Mutating a minibinder against ribonuclease VapC

The site on this VapC ribonuclease from Actinomycetes poses a problem of mixed chemistry. Leucine, alanine and tryptophan side chains lie among charged residues and loops, so a binder has to cover nonpolar surface without stranding the polar groups beside it.

Target sequence: MRLVLDASVLIAWLDPEDAHHEQVLHALNGAAREEWAISSLTLAEVMTRAAADEERFAALGEAIADLELVVLPVDDGDAESLARLRSVSGLRMPDCCVLLTASAHGGRILSTDAQLVRRAGDLGLDARLP

Starting binder, 67 residues: QLTEKQKLKIARYLANIQVREFLSKNPNASDEEAEALLASIFSEVGLDLEKVMPTESERESRISSLR

Predicted structure:
């Protein structure tokens, strides 16, 4: 069983001041028996947000390495699928990569973004708020 | 039912959630306090921390990585 995390979950986990920090910790504690996975684009998105703070960037890199998260690729064969997901969902491209990861590789999505969760549900994907 | 490899993975996930949060909220916590929590997490999954990480150096290194 696979749990696909988006950028919002990773950020909320690593930032104790995030409004969703406690809810995300609770959800991750309950999901420890699942295989945690992220899109390579989610990883890039999270690292980009942390890049302005060298200490946070290093801490994030260490946390990701320590978890041994499954990082799932997005390649040139995915371009048509991403375009269709963007057209149907109206979500930003990084969010479409989360939908693609779950649909192509299986698993349920965990995200603090209610619009992402709603749109995933409209597409028949299993997505949940923490 | 769970293999030892699966138990180790679960324990690493839980340590990254619980021990890291404990150390974040208690920055002056001793390595002994953090190790006690880590041992408790391993025990809940059915692992013995001292068998998995038999040297103090390994356990200290793990705690340091979670700070």
């Amino acid at each position: 069983m696979r749990l696909v995390l988006d950028a919002s979950v990773l950020i909320a986990w690593l930032d104790p001041e995030d409004a969703h920090h406690e809810q995300v910790l609770h959800a991750l504690n309950g999901a420890a028996r699942e295989e945690w996975a992220i899109s390579s684009l989610t990883l890039a998105e999270v690292m980009t947000r942390a890049a302005a703070d060298e200490e946070r960037f290093a801490a994030l890199g260490e946390a990701i390495a320590d978890l041994e998260l499954v990082v799932l690729p997005v390649d040139d064969g995915d371009a048509e699928s991403l375009a269709r997901l963007r057209s149907v969902s109206g979500l930003r491209m990084p969010d479409c990569c989360v939908l693609l990861t779950a649909s192509a590789h299986g698993g349920r999505i965990l995200s603090t973004d209610a619009q992402l969760v709603r749109r995933a549900g409209d597409l028949g994907l299993d997505a949940r708020l923490p | 039912q769970l293999t030892e490899k699966q138990k180790l993975k679960i324990a690493r996930y839980l340590a990254n959630i619980q021990v890291r949060e404990f150390l974040s909220k208690n920055p002056n916590a001793s390595d002994e306090e953090a190790e006690a929590l880590l041992a408790s997490i391993f025990s809940e999954v059915g692992l013995d921390l001292e068998k998995v990480m038999p040297t103090e150096s390994e356990r200290e290194s793990r705690i340091s990585s979670l700070r």

All structures here are computed, and every gain, loss or tie is likewise an estimate rather than a measurement. Each mutant is made from the best design so far, the incumbent, and compared with it.

Mutant 1. Of the two, the starting design and the Y13H/I17V mutant, the better predicted binder is the starting design. In its first helix, Tyr13 rests against target Ala32, Trp36 and Leu67 and hydrogen-bonds to the Trp36 backbone, while Ile17 covers target Leu25, Leu28, Asn29 and Trp36. Both replacements are smaller and may leave this surface underfilled, but the mutant has no reliable pose to check.

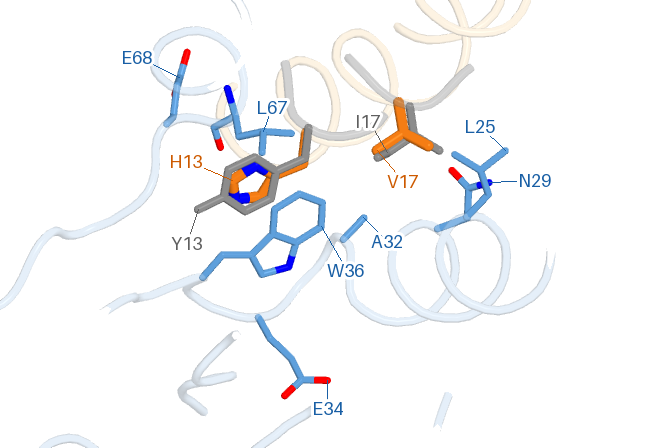
Y13H and I17V near target Leu25, Ala32, Trp36 and Leu67, with old side chains gray, new ones orange and target residues blue. Each close-up shows one of several predicted models, with close polar atoms joined by dashes; the description keeps to bonds found in a majority of the models.

Mutant 2. The I10T/Y13R mutant is predicted to bind much more strongly. Binder Arg13 keeps the tyrosine's packing partners and hydrogen-bonds to the backbone of target Ala32, Glu34, Leu67 and Glu68. Binder Thr10 retains target Ala32 but lets go of Arg33, and binder Ile17 shifts off target Leu25 and Leu28. Arginine's long stem and array of donors plausibly suit a nonpolar patch rimmed with backbone carbonyls, though neither mutation is tested alone. This mutant becomes the incumbent.

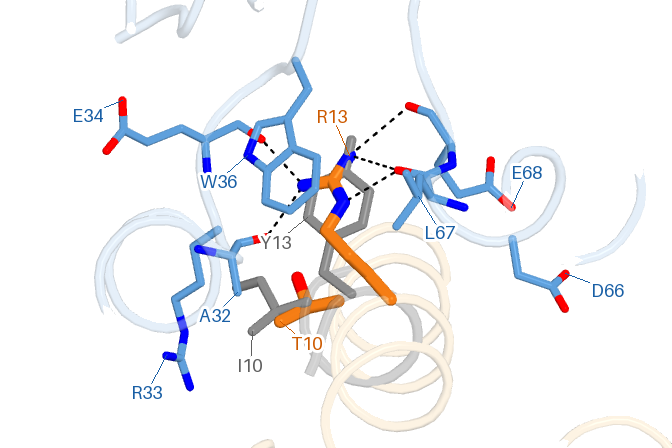
Y13R and I10T with target Ala32, Arg33, Glu34, Trp36, Leu67 and Glu68.

Mutant 3. In terms of predicted binding, I17K with V45A makes the binder far inferior to the incumbent. Binder Ile17 now lies against target Trp36 and Leu67, whereas Val45, in the second helix, only grazes target Arg33. No dependable complex emerges. Placing a charge on that hydrophobic surface is the likelier cause, although the alanine could also loosen the binder's fold.

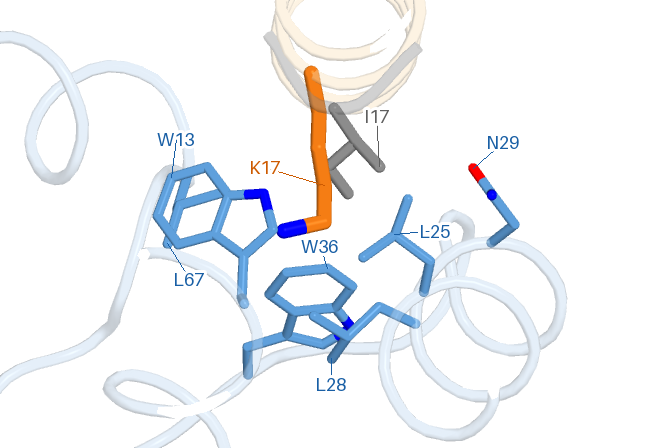
I17K overlaid on the earlier design's pose, near target Leu25, Leu28, Trp36 and Leu67.

Mutant 4. The modeled interaction with the target benefits from Q6E and N16Q. Binder position 6 makes no lasting contact before or after. Binder Asn16 touches target Trp13 and Asp66 and hydrogen-bonds to the Ala63 backbone; Gln16 packs against all of these plus Leu67, and hydrogen-bonds to Asp66 and, through backbone, to Trp13. Binder Ile17 also moves from target Trp36 and Leu67 back to Leu25, Leu28 and Asn29. Glutamine's extra reach may seat the helix better, though a charge effect from Q6E remains possible. Both mutations carry forward.

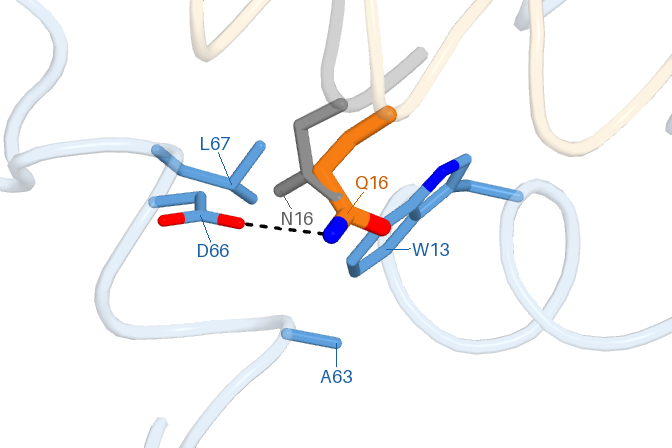
N16Q with target Trp13, Ala63, Asp66 and Leu67.

Mutant 5. When R20W and V45K are modeled, the complex is greatly destabilized, leaving no trustworthy pose. Binder Arg20 only brushes target Trp13, Leu14 and Ala63, and binder Val45 is similarly peripheral, so lost contacts explain little. The indole may crowd the interface, or the lysine may disturb the binder's own packing.

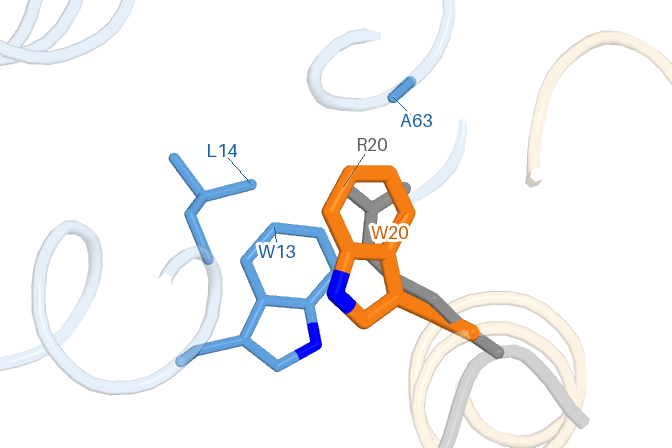
R20W near target Trp13, Leu14 and Ala63.

Mutant 6. Between the incumbent and the T10E/I17S mutant, the prediction favors the incumbent by far. Binder Thr10 sits against target Ala32 and Arg33, and Ile17 against target Leu25, Leu28 and Asn29. The mutant cannot be placed with confidence. Serine presumably covers the leucines poorly, and glutamate may be unwelcome against the alanine.

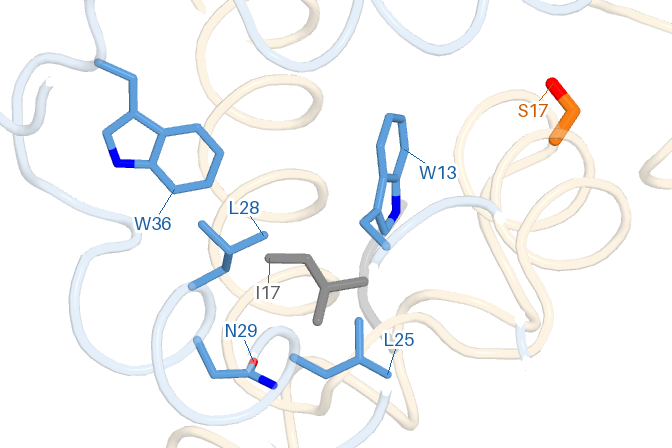
I17S overlaid on the earlier design's pose, near target Leu25, Leu28 and Asn29.

Mutant 7. The R13N/R20V mutant probably binds much less strongly, with its computed pose unresolved. Asparagine can donate hydrogen bonds, but seems too short to span the target backbone from Ala32 to Glu68 as binder Arg13 does. The loss of binder Arg20 may contribute too.

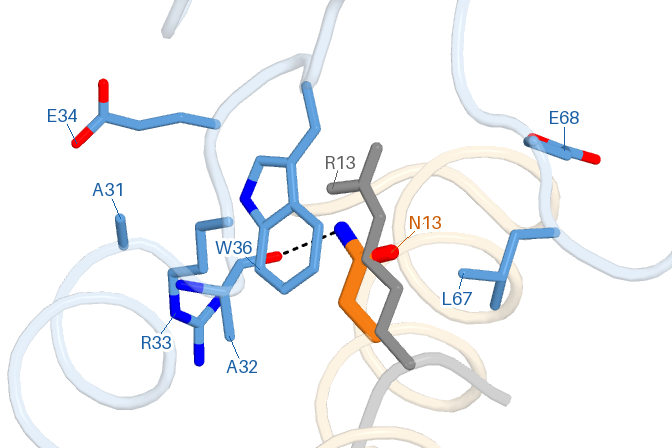
R13N near target Ala32, Glu34, Trp36, Leu67 and Glu68.

Mutant 8. L14Q with I17Y is expected to leave the binder far inferior to the incumbent. Binder Leu14 covers target Asn29 and Ala32, next to the leucines under binder Ile17. No convincing pose results, perhaps because this aliphatic pair becomes more polar and, at position 17, bulkier.

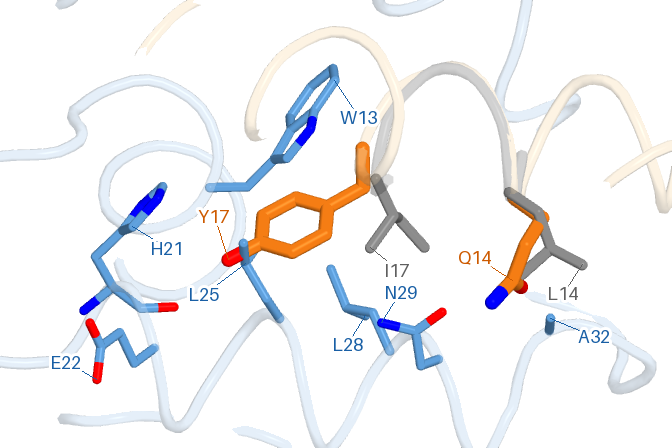
I17Y and L14Q overlaid on the earlier design's pose, near target Leu25, Leu28, Asn29 and Ala32.

Mutant 9. With R13V and R62S, the predicted interaction suffers badly and has no settled geometry. Valine cannot make the side-chain hydrogen bonds of binder Arg13, and serine cannot replace the salt bridge from Arg62, in the third helix, to target Asp66. Either loss could matter.

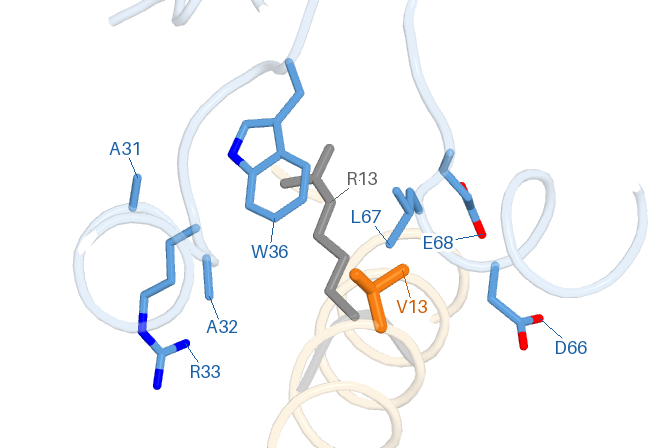
R13V overlaid on the earlier design's pose, near target Ala32, Trp36, Asp66 and Leu67.

Mutant 10. When Q16W and Q18N are modeled, the complex is destabilized. Binder Trp16 keeps the glutamine's packing partners and a hydrogen bond to target Asp66, and adds target Glu62, but the backbone hydrogen bond to target Trp13 disappears. Binder Asn18 bonds to target Asn29 just as Gln18 does. The lost bond may outweigh the added surface, or the shorter amide may fit less well.

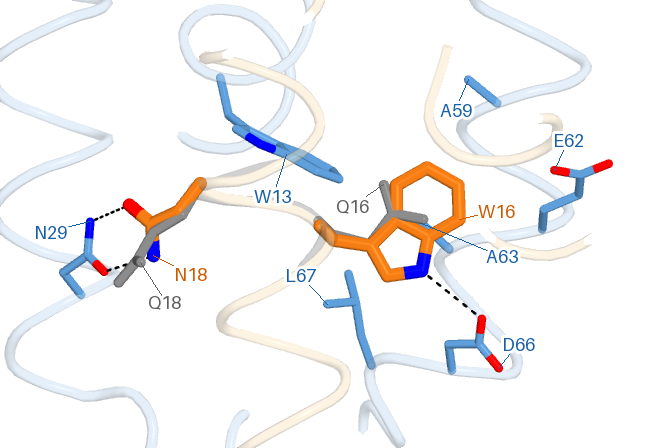
Q16W and Q18N with target Trp13, Asn29, Glu62, Ala63 and Asp66.

Mutant 11. Of the incumbent and the L2E/K9Y mutant, neither is the better predicted binder. In the binder's N-terminal loop, Leu2 hardly reaches target Arg33, whereas Glu2 forms a salt bridge with it. Binder Tyr9 leans on target Glu68 as Lys9 does, and binder Arg12 gains a salt bridge to target Asp66. Removing a positive charge beside Glu68 may offset these gains. The incumbent stays.

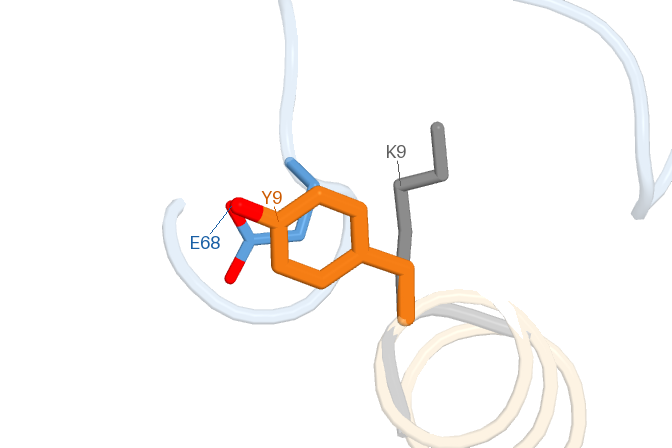
K9Y beside target Glu68.

Mutant 12. The L14F/E21Y mutant is expected to bind much less strongly. Binder Phe14 keeps target Ala32 but exchanges Asn29 for Arg33. Binder Tyr21 still touches target Leu25, but hydrogen-bonds to His26 where Glu21 bonds to target His21. Binder Thr10 loses target Ala32, and Ile17 slips from target Leu25 toward Trp36. The rings appear to displace the helix, which a new bridge from binder Arg12 to target Asp66 does not offset.

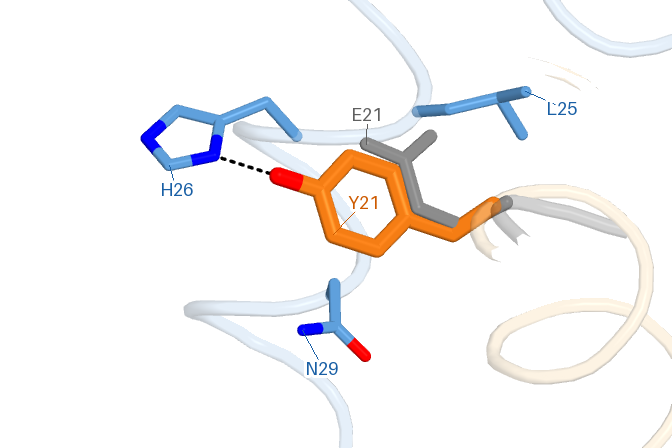
E21Y with the old binder overlaid on the new pose, near target Leu25, His26 and Asn29.

Mutant 13. For predicted binding, R13L with L14K makes the binder far inferior, and no credible pose is found. Leucine at binder position 13 could still pack against target Trp36 and Leu67, but its side chain offers the nearby backbone no donors. Lysine at 14 would bring a charge against target Ala32.

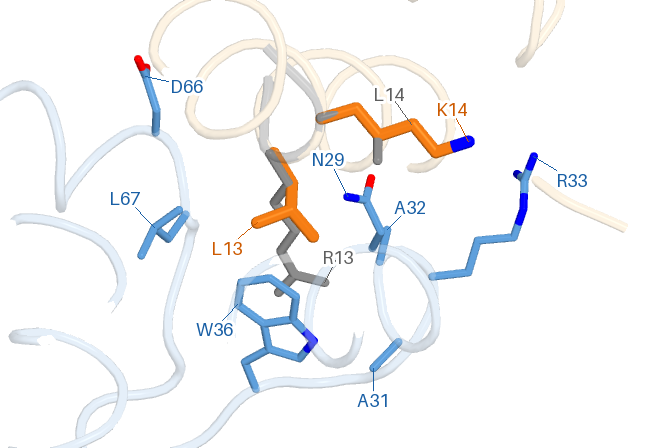
R13L and L14K overlaid on the earlier design's pose, near target Asn29, Ala32, Trp36 and Leu67.

Mutant 14. The computed interaction suffers severely with R13E and I17L, and the binder's placement is uncertain. Glutamate would point a negative charge at the target carbonyls that binder Arg13 satisfies, which could be enough to explain the result. Whether leucine can stand in for binder Ile17 therefore remains open.

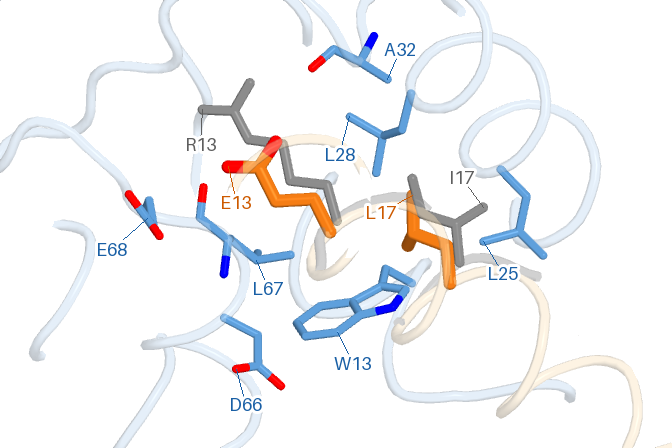
R13E and I17L overlaid on the earlier design's pose, near target Leu25, Leu28, Ala32, Leu67 and Glu68.

Mutant 15. Modeling R13H with Q18Y greatly destabilizes the complex and yields no firm pose. Histidine is shorter than binder Arg13 and mostly uncharged, so it probably cannot maintain the same backbone network. Tyrosine also removes the amide with which binder Gln18 hydrogen-bonds to target Asn29.

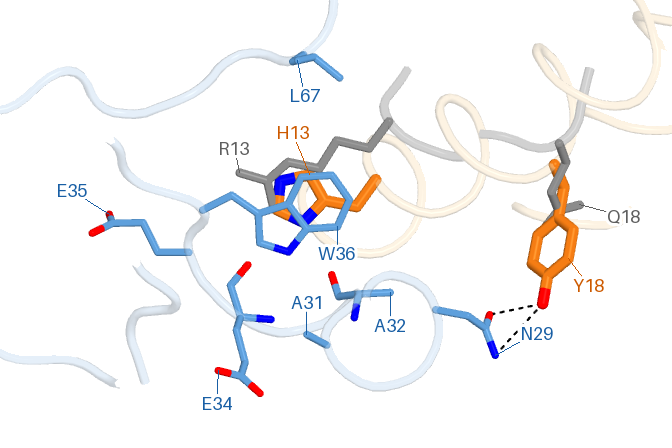
R13H and Q18Y near target Asn29, Ala32, Glu34, Trp36 and Leu67.

Mutant 16. Of the incumbent and the K9R/R20Y mutant, the incumbent is by far the better predicted binder. Binder Arg9 rests on target Glu68 as the lysine does, while Tyr20 lacks steady contact where Arg20 has a slight one. Binder Gln16 loses its backbone hydrogen bond to target Trp13, and Ile17 loses target Asn29. Both lie about a helical turn from position 20, which points tentatively to the tyrosine.

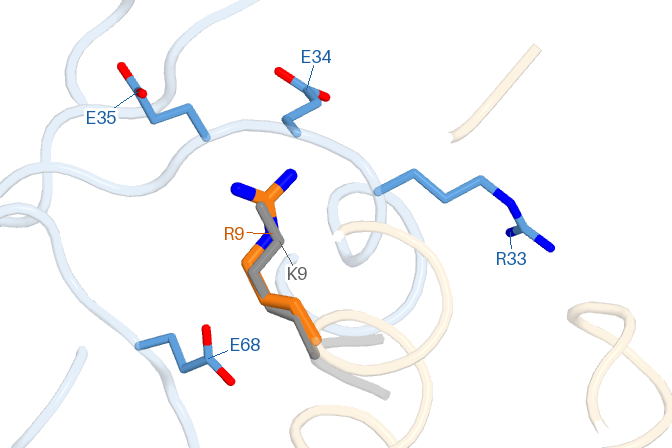
K9R near target Arg33, Glu34, Glu35 and Glu68.

Mutant 17. The L2E/K9R mutant is predicted to bind more strongly. Binder Glu2 again turns a glancing contact with target Arg33 into a salt bridge. Binder Arg9 keeps the lysine's contact with target Glu68 and adds a hydrogen bond to the Arg33 backbone. Since this design differs from mutant 11 only at position 9, arginine is favored over tyrosine there, plausibly for its charge and extra bond. The result also deepens the suspicion of R20Y in mutant 16. This mutant becomes the incumbent.

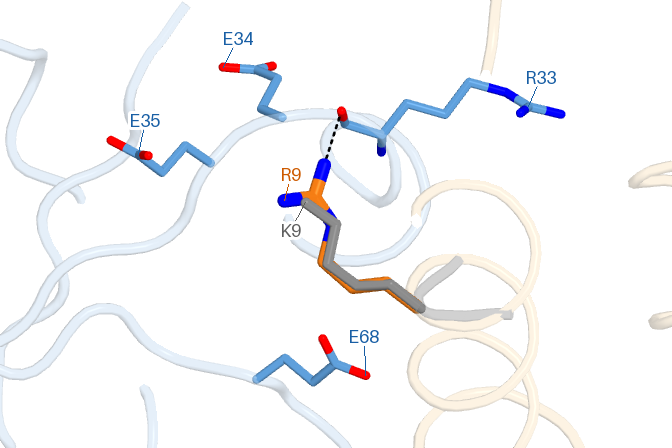
K9R alongside target Arg33, Glu34, Glu35 and Glu68.

Mutant 18. In predicted binding, I17W with R62Y leaves the binder far inferior to the incumbent, with no well-defined pose. Tryptophan may be too large for the spot binder Ile17 fills on target Leu25, Leu28 and Asn29, and Tyr62 gives up the salt bridge to target Asp66.

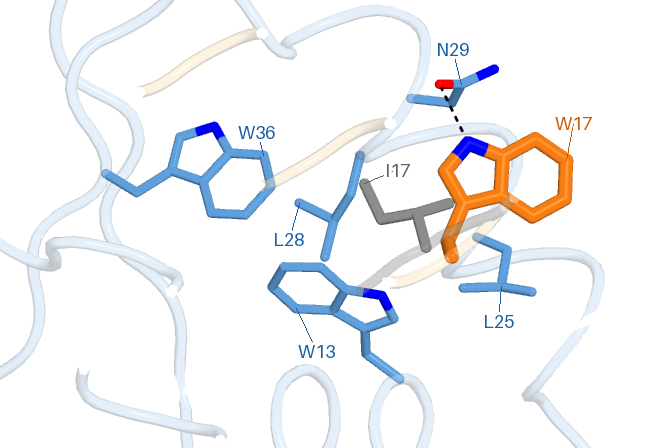
I17W near target Leu25, Leu28, Asn29 and Trp36.

The best design overall is mutant 17, which carries L2E, Q6E, K9R, I10T, Y13R and N16Q. Its modeled interface is confident, and it is predicted to bind far better than the start.

Final sequence: QETEKEKLRTARRLAQIQVREFLSKNPNASDEEAEALLASIFSEVGLDLEKVMPTESERESRISSLR

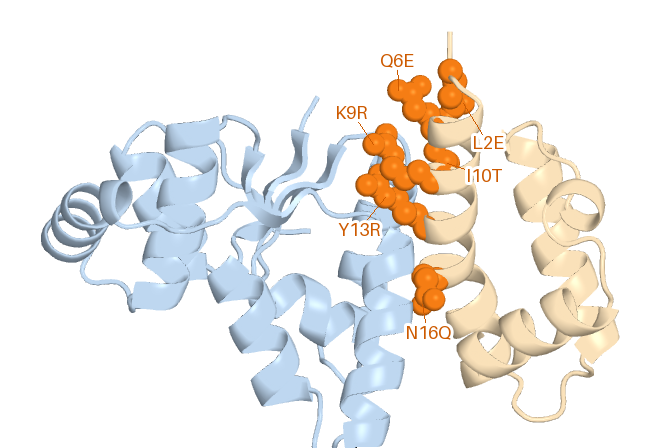
The final complex, with the target pale blue, the binder pale orange and side chains that differ from the start as orange spheres.

The predictions favor an interface carried by the binder's first helix. Position 13 wants arginine, which packs against target Trp36 and Leu67 while bonding to the backbone of Ala32, Glu34, Leu67 and Glu68. Beside it, they favor aliphatic Leu14 and Ile17 over the target's Leu25-to-Ala32 stretch, Gln16 reaching target Trp13 and Asp66, and Thr10 against target Ala32 and Arg33.

Around this core, the favored design pairs binder Glu2 with target Arg33, Arg9 with the Arg33 backbone and Glu68, Arg12 with Glu68, Gln18 with Asn29, Glu21 with His21, Lys25 with Glu22, and Arg62 with Asp66. The predictions argue against shorter or acidic side chains at binder position 13, polar or charged ones at 14 and 17, replacing Arg20, and aromatic rings at 14, 16, 17, 18 and 21. Because every mutation comes paired with another, these preferences are inferences, best supported at the repeatedly varied positions 13 and 17.